Side chains at the interface of a minibinder and a DsbA-like protein

A tryptophan, just past a cysteine and a proline, is the landmark of our site. It belongs to a DSBA-like thioredoxin domain-containing protein from Gammaproteobacteria, and facing it is a minibinder of 91 residues. All the structures and binding effects here are predicted by computation; none is measured.

Here is the target: MADFRIDIICDTVCPWAYLGYSRLKQAMEQLGDDYRFDIRWQPLELHPEVSTQGQDRIEYLTSRFGSEERLNEADHALQQVGKEEGIEFNFSDKAIIPNTYLSHQLIHIANTKKLGTNLALALFHAYFSDAKDIGDVDVLAEIGKQAGLDEDAIEDAFTEETKVKVEKKLAQFKKLEIDSSPTYVINDQYVIQGPHQAKDFFKVIMDIAEKTPA

And here is the starting binder: GKFKYYILSSKEVKEYFEYLKEKIKNSSDEKEIIKYIKEAREIAEGKAVSRKLFLEIFKAVDKAIKKEKNEKHKKKIKNQLKFLLAYFYSF

Co-folded model of the target and the binder:
């Protein structure tokens, strides 16, 4: 039985979800072994309009940032922040913005196998450091295997049944007006929106622990 | 709806970003502009902030950069703005 359940609602192409987990992990480590955490990774699509073929990253993000200069400045800033967390952001000029739906299907199955965090981190690394297309089913299958999923789990991830389960989760979070990544839900009760420093996560978790009698 | 939030309310965040926007807009001092950009960044690192609010701050900073005649000061402002721009990845 976990002392805390934390649902991390995020997209697999969100750099702040990647950075945010590094900071959350630091807070959990500072709390020590006296607390048990059940981490579940939940779907959110930042770019649901992207087709299953994906789009060129620079072209897509230049439009959203308003210019390639702004995109390059944002990428440089991410690389600086990433160094603080030991995360290397490599933005290849051949990189794409993938459709992330299948990656969320794989995470859904990984959660049921207690491998959700292993898979989420492998997907972040594959996308941000290795510039892999995490919208490609063959790429996803290999990442799933590397994260510890067996062949049956990987096959289950890419079924219509799992697609529908992810669809229901996406609809649920839309109804709750959760529309940015990352969003953290602690014990189905407390919502923390956006990335935080490790000290802020630590403070919030301790405050919740003090309000929750054993 | 039974969630408890550990962030400023949407109204408080909006009001604070409007304040920062006006301070940036009315300043001619690069050190003051950098201070306000850093305040916006600190709020973004701990609070839910809408894409619209970020765009309003970016417009104010762009105007300040265009008015700035000292290239060294212009570079300092641009360097701080890039950290705020990175939060667009959350939307």
């Amino acid at each position: 039985m976990a002392d805390f359940r934390i649902d991390i609602i995020c997209d697999t192409v969100c750099p702040w979800a990647y950075l945010g987990y590094s900071r959350l992990k630091q807070a959990m480590e500072q709390l020590g072994d006296d607390y048990r955490f059940d981490i579940r990774w939940q779907p959110l699509e930042l770019h649901p309009e992207v087709s299953t073929q994906g789009q060129d990253r620079i072209e897509y993000l230049t439009s959203r940032f308003g210019s390639e200069e702004r995109l390059n400045e944002a990428d440089h800033a991410l690389q600086q922040v990433g160094k603080e967390e030991g995360i290397e952001f490599n933005f290849s000029d051949k990189a794409i913005i993938p459709n992330t739906y299948l990656s969320h299907q794989l995470i859904h199955i990984a959660n049921t196998k207690k491998l959700g965090t292993n898979l989420a981190l492998a997907l972040f690394h594959a996308y941000f450091s290795d510039a892999k297309d995490i919208g490609d089913v063959d790429v996803l299958a290999e990442i799933g295997k590397q994260a510890g999923l067996d062949e049956d789990a990987i096959e289950d991830a890419f079924t219509e049944e799992t697609k529908v389960k992810v669809e229901k989760k996406l609809a649920q979070f839309k109804k709750l007006e959760i529309d940015s990544s990352p969003t953290y839900v602690i014990n189905d009760q407390y919502v923390i929106q956006g990335p935080h420093q490790a000290k802020d996560f630590f403070k919030v978790i301790m405050d919740i622990a003090e309000k929750t009698p054993a | 709806g039974k969630f408890k939030y550990y962030i400023l309310s949407s109204k408080e965040v909006k009001e604070y970003f409007e304040y920062l926007k006006e301070k940036i807009k009315n300043s001619s001092d690069e050190k003051e502009i950098i201070k306000y950009i850093k305040e916006a960044r600190e709020i973004a690192e701990g609070k839910a902030v809408s894409r619209k609010l970020f765009l309003e701050i970016f417009k104010a900073v762009d105007k300040a950069i265009k008015k700035e005649k000292n290239e060294k000061h212009k570079k300092k402002i641009k360097n701080q703005l890039k950290f705020l721009l990175a939060y667009f990845y959350s939307f």

The binder's fourth helix lies against that tryptophan, W16, and the target's helical surface from R57 to V81. Its opening loop follows the target strand around V191, and its second helix ends near target Q197. Every swap is in the binder, and each step builds on the best design so far.

We begin with G46K and K47N, where helix 2 turns into a loop. G46 only grazes target Q193, P195 and H196, and K47 grazes Q193. Predicted affinity increases, and both swaps stay. K46 now rests on target H196 and forms a salt bridge with D200, while N47 and target Q193 hydrogen-bond through their backbones. Either swap could account for the gain.

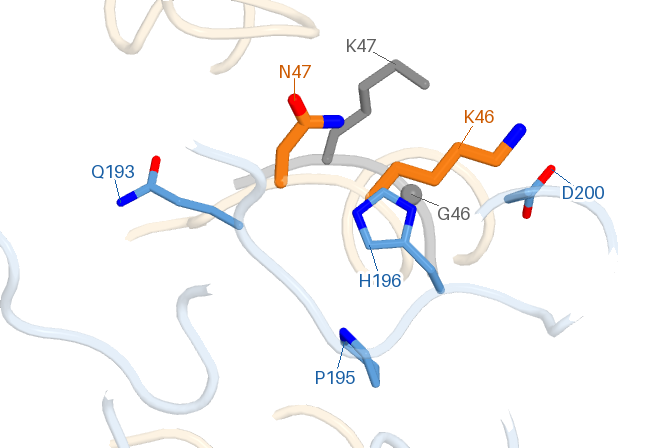
G46K and K47N, with old side chains in gray, new ones in orange, and target Q193, P195, H196 and D200 in blue. Only one of the repeated predictions is pictured each time, with dashes for its possible hydrogen bonds; the text goes by what most predictions agree on, which may be fewer bonds.

Next come Y89R and S90E in helix 4. Y89 sits among target P15, L61, F65, A74 and L78 and hydrogen-bonds to R57 and D75; S90 bonds to the backbone of target S181. The pair is predicted to impair binding severely. No reliable pose emerges, but placing a charge in the tyrosine's largely nonpolar pocket is a plausible cause.

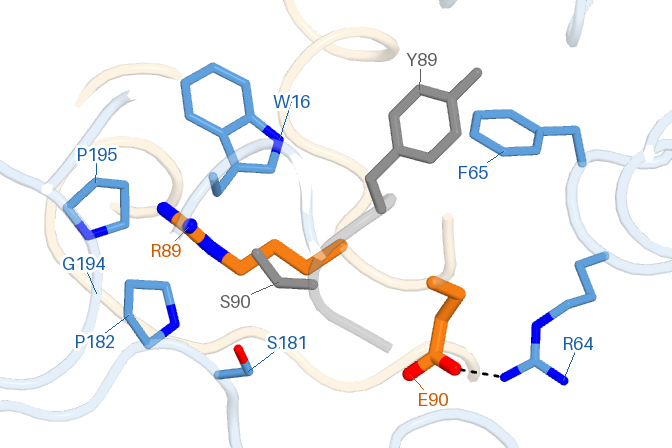
Y89R and S90E, with target W16, R64, F65 and S181.

Now take A48S with A86K. Loop residue A48 brushes target S180 and Q193, and A86, in helix 4, hydrogen-bonds through its backbone to target W16. Predicted affinity decreases sharply. The binder cannot be placed with confidence, so we can only suspect that lysine's charge is unwelcome beside the tryptophan.

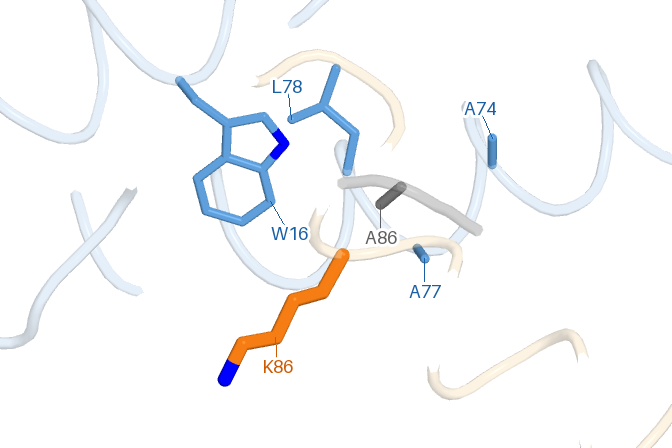
A86K, with target W16, A74, A77 and L78.

A86Y changes that same alanine alone, at its backbone bond to target W16. This step is predicted to impair binding greatly. Again there is no dependable pose; a broad, rigid ring may not fit against the neighboring target helix.

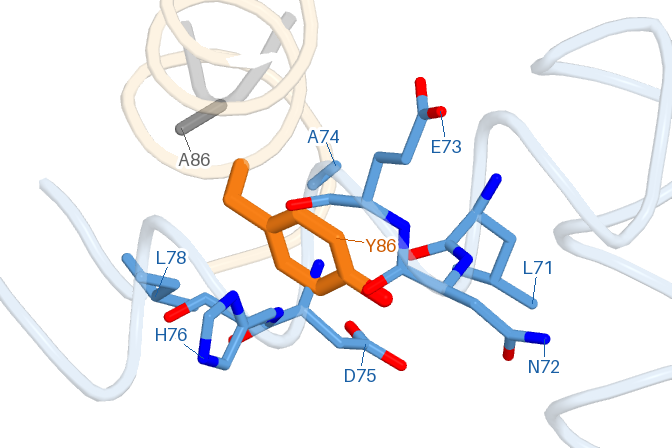
A86Y laid onto the earlier design's pose, with target L71, A74, D75 and L78.

The next step pairs K46N with L85K. K46 holds target H196 and D200, while L85, in helix 4, leans on target R70 and A74. The result is a large decrease in predicted affinity. We have no trustworthy contacts to inspect, but asparagine cannot keep the salt bridge, and lysine would bring a positive charge toward R70. Either could hurt.

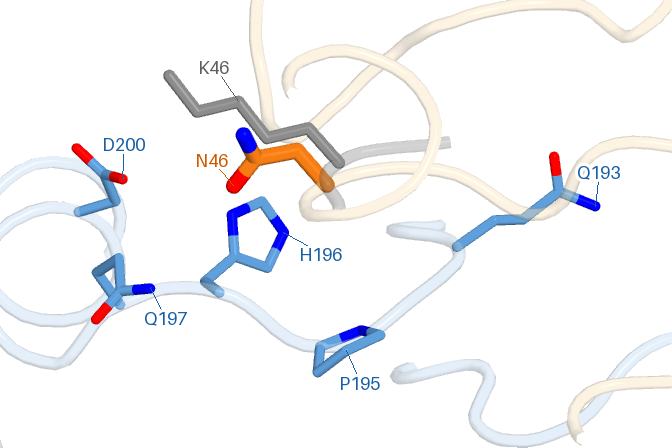
K46N, with target H196, Q197 and D200.

Consider L85G with F91W. L85 lies against target R70 and A74, and F91, the binder's terminal residue, bonds through its backbone to target R64. Predicted affinity decreases steeply. W91 keeps that bond and adds contact with target S180, but G85 only skims F65 and A74. Glycine gives up packing and tends to loosen a helix, which may be the cost, though the tryptophan could share the blame.

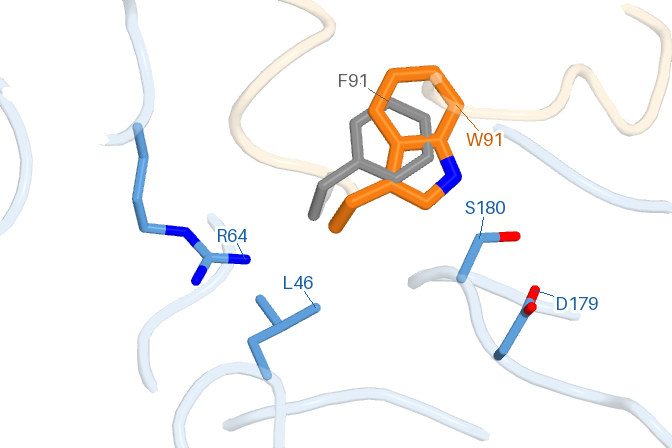
F91W, with target L46, R64, D179 and S180.

Over in the opening loop, I7S replaces an isoleucine that has no lasting contact with the target. The swap is predicted to improve binding greatly, and we carry it forward. S7 hydrogen-bonds to the backbone of target Q193. A small hydroxyl-bearing side chain probably suits this strand edge, where it can satisfy a backbone group as isoleucine cannot.

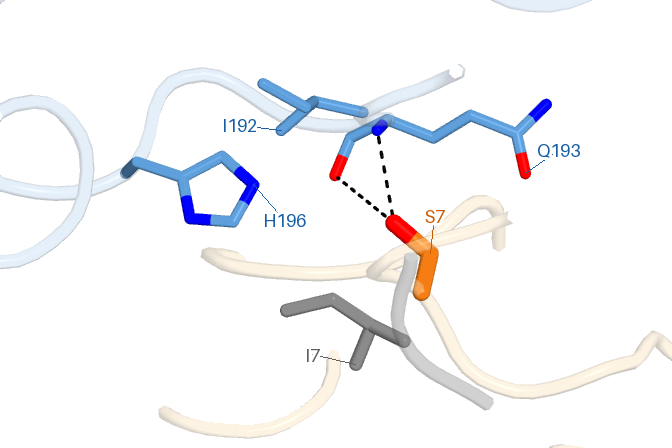
I7S, with target I192, Q193 and H196.

From there we try S7E and E45K. S7 has its bond to target Q193; E45, in helix 2, lies against target H196 and Q197 and hydrogen-bonds to both. Predicted affinity decreases by a wide margin. Neither new residue keeps a steady contact, and binder K46 and N47 lose their partners too. Binder L8 and R51 find new ones, suggesting that the binder has shifted.

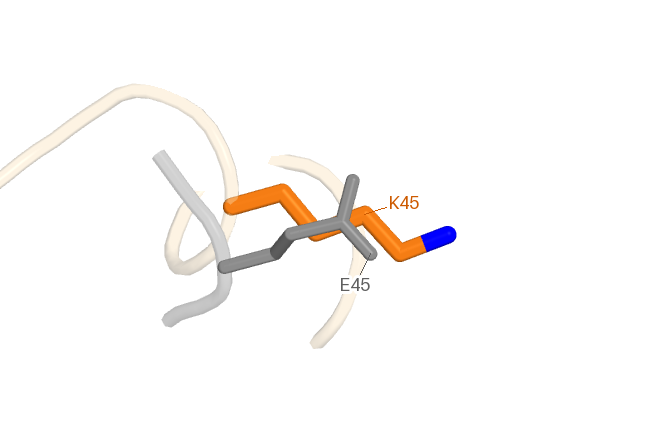
E45K, with the old binder laid onto the new pose and no target residue near enough to draw.

What about E45H with N47Y? E45 engages target H196 and Q197, and N47 pairs with the backbone of target Q193. Together the swaps are predicted to impair binding badly. H45 still touches its partners but without hydrogen bonds, and Y47 hardly reaches Q193. Binder S7's bond and K46's salt bridge also disappear, so these polar contacts seem to depend on a shared geometry.

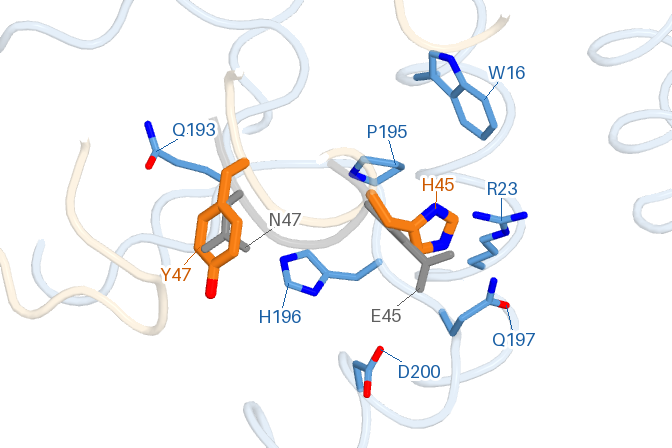
E45H and N47Y, with target Q193, H196, Q197 and D200.

Back in helix 4, A86M replaces the alanine whose backbone bonds to target W16. Predicted affinity is essentially unchanged, so alanine stays. M86 keeps the bond and nestles against target W16, A77 and V81, while binder Y87 and S90 let go of target P195 and S181. Gains and losses may cancel. Apparently a flexible, nonpolar chain can fit where tyrosine does not.

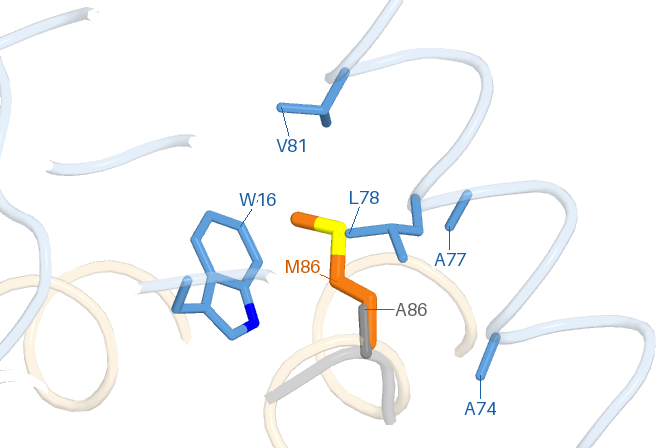
A86M, with target W16, A77 and V81.

Next door, Y87I replaces a ring resting on target W16 and P195. Predicted binding holds about level, and the swap is not kept. I87 retains only W16, so an aromatic ring seems optional here. Binder E45 also parts from target H196, while S90 gains a backbone pairing with target S181, perhaps in compensation.

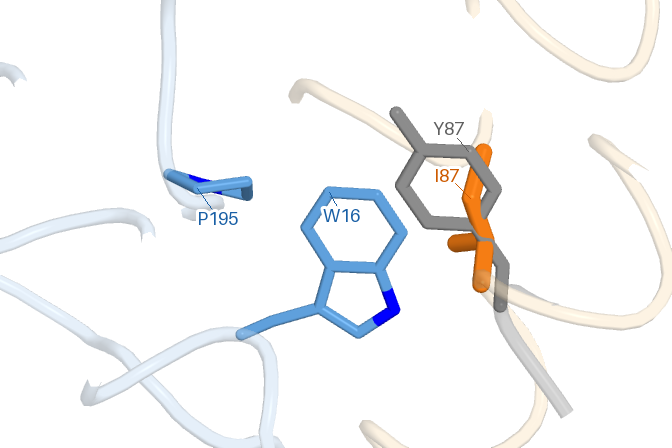
Y87I, with target W16 and P195.

Now we combine Y6W and Y87M. In the opening loop, Y6 lies on target Y190, V204, D207 and I208, hydrogen-bonds to D207 and pairs backbones with V191; Y87 covers target W16 and P195. Predicted affinity decreases. M87 preserves its contacts, whereas W6 keeps the backbone pairing and reaches I192 but loses Y190, I208 and the bond to D207. Binder E45 loses contacts as well. That points toward position 6 without isolating it.

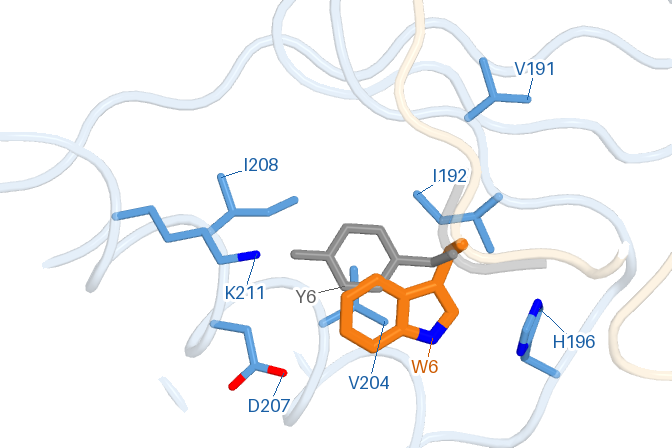
Y6W, with target V191, I192, V204, D207 and I208.

In helix 3, F58L changes a residue at the very fringe of target R70. There is no appreciable change in predicted affinity, and phenylalanine remains. Leucine makes the same glancing contact, so there is probably little to gain or lose.

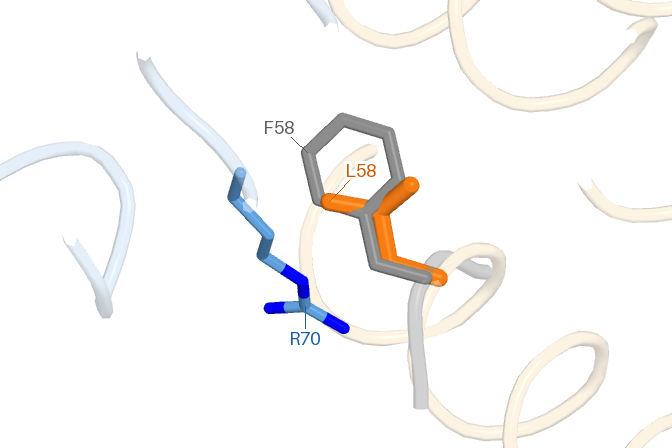
F58L, with target R70.

Then come E45K and Y89F. E45 bonds to target H196 and Q197, and Y89 fills its pocket while bonding to target D75. This step is predicted to impair binding heavily. K45 merely brushes the target, and F89 keeps much of the packing but lacks the hydroxyl for D75. Lost hydrogen bonds at either site could explain it.

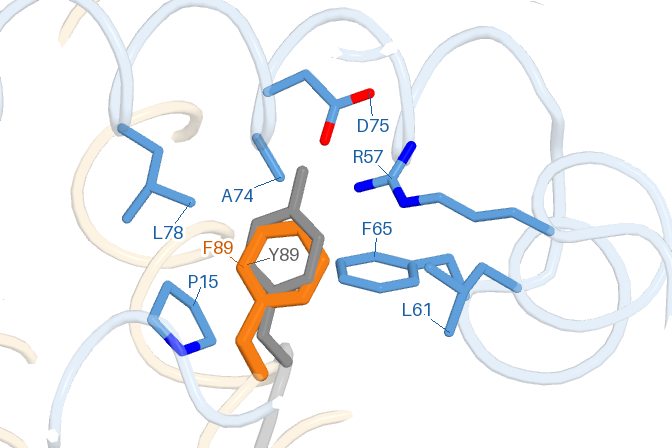
Y89F, with target P15, R57, F65, D75 and L78.

Another step joins K59D and F91A. K59, in helix 3, has no stable partner on the target, and F91 makes its backbone bond to target R64. Predicted affinity increases, making this the best design so far. D59 forms a salt bridge with target R70, binder F58 settles against that arginine, and A91 keeps the backbone bond. Turning a like charge into an opposite one is the likely benefit, though trimming the ring may contribute.

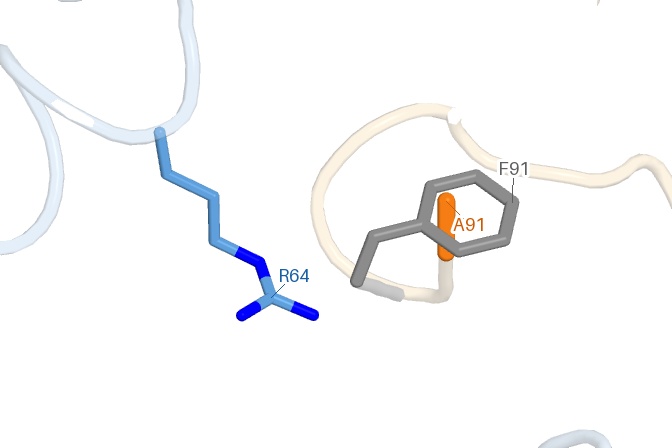
F91A, with target R64.

On that design we make F3Y and L55K. F3, in the opening loop, contacts target L176, D188, Q189 and V191; L55, in helix 3, lightly touches target R64, F65 and R70. Predicted affinity stays about the same, and neither swap is adopted. Y3 adds target V185 and K55 bonds to the backbone of R64, but binder F58 and Y89 give up some packing, possibly offsetting those additions.

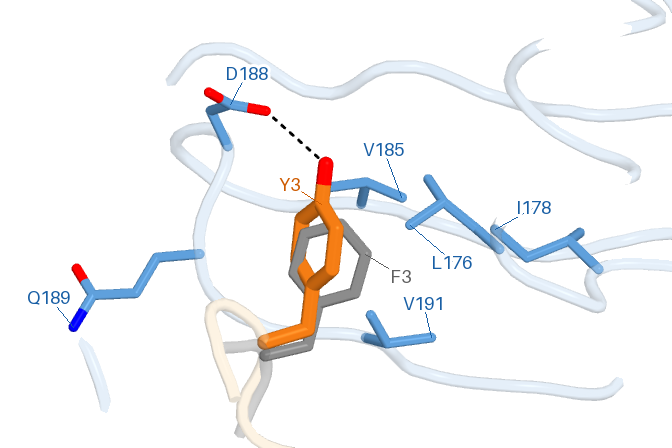
F3Y, with target L176, V185, Q189 and V191.

The best design overall therefore carries I7S, G46K, K47N, K59D and F91A. Its predicted affinity is far above that of the start, and its interface is modelled with confidence.

Here is its sequence: GKFKYYSLSSKEVKEYFEYLKEKIKNSSDEKEIIKYIKEAREIAEKNAVSRKLFLEIFDAVDKAIKKEKNEKHKKKIKNQLKFLLAYFYSA

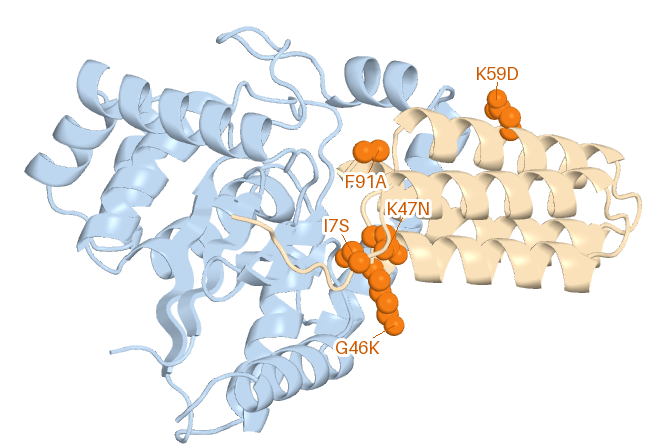
The final complex, with the target in pale blue, the binder in pale orange and the side chains that differ from the start as orange spheres.

So what does this target want from a binder? On its helical face, the predictions favor a tyrosine at binder position 89, offering both a ring and a hydroxyl, and a leucine at 85. Beside target W16, position 86 accepts alanine or methionine, and 87 accepts tyrosine or isoleucine. Target R70 appears to suit acidic partners, binder D59 and D62, while position 91 bonds through its backbone and can be small.

Along the target's strand and the stretch beyond it, the predictions favor an aromatic ring at binder position 3, tyrosine at 6 and the polar group of E45, K46 and N47. The clearest single gain is serine at 7, facing the backbone of target Q193. Tyrosine at 86 is the clearest thing to avoid. With less certainty, because these swaps come in pairs, the predictions also disfavor positive charges at 45, 85, 86 and 89, glycine at 85, glutamate at 7, and larger aromatic side chains at 6 and 47.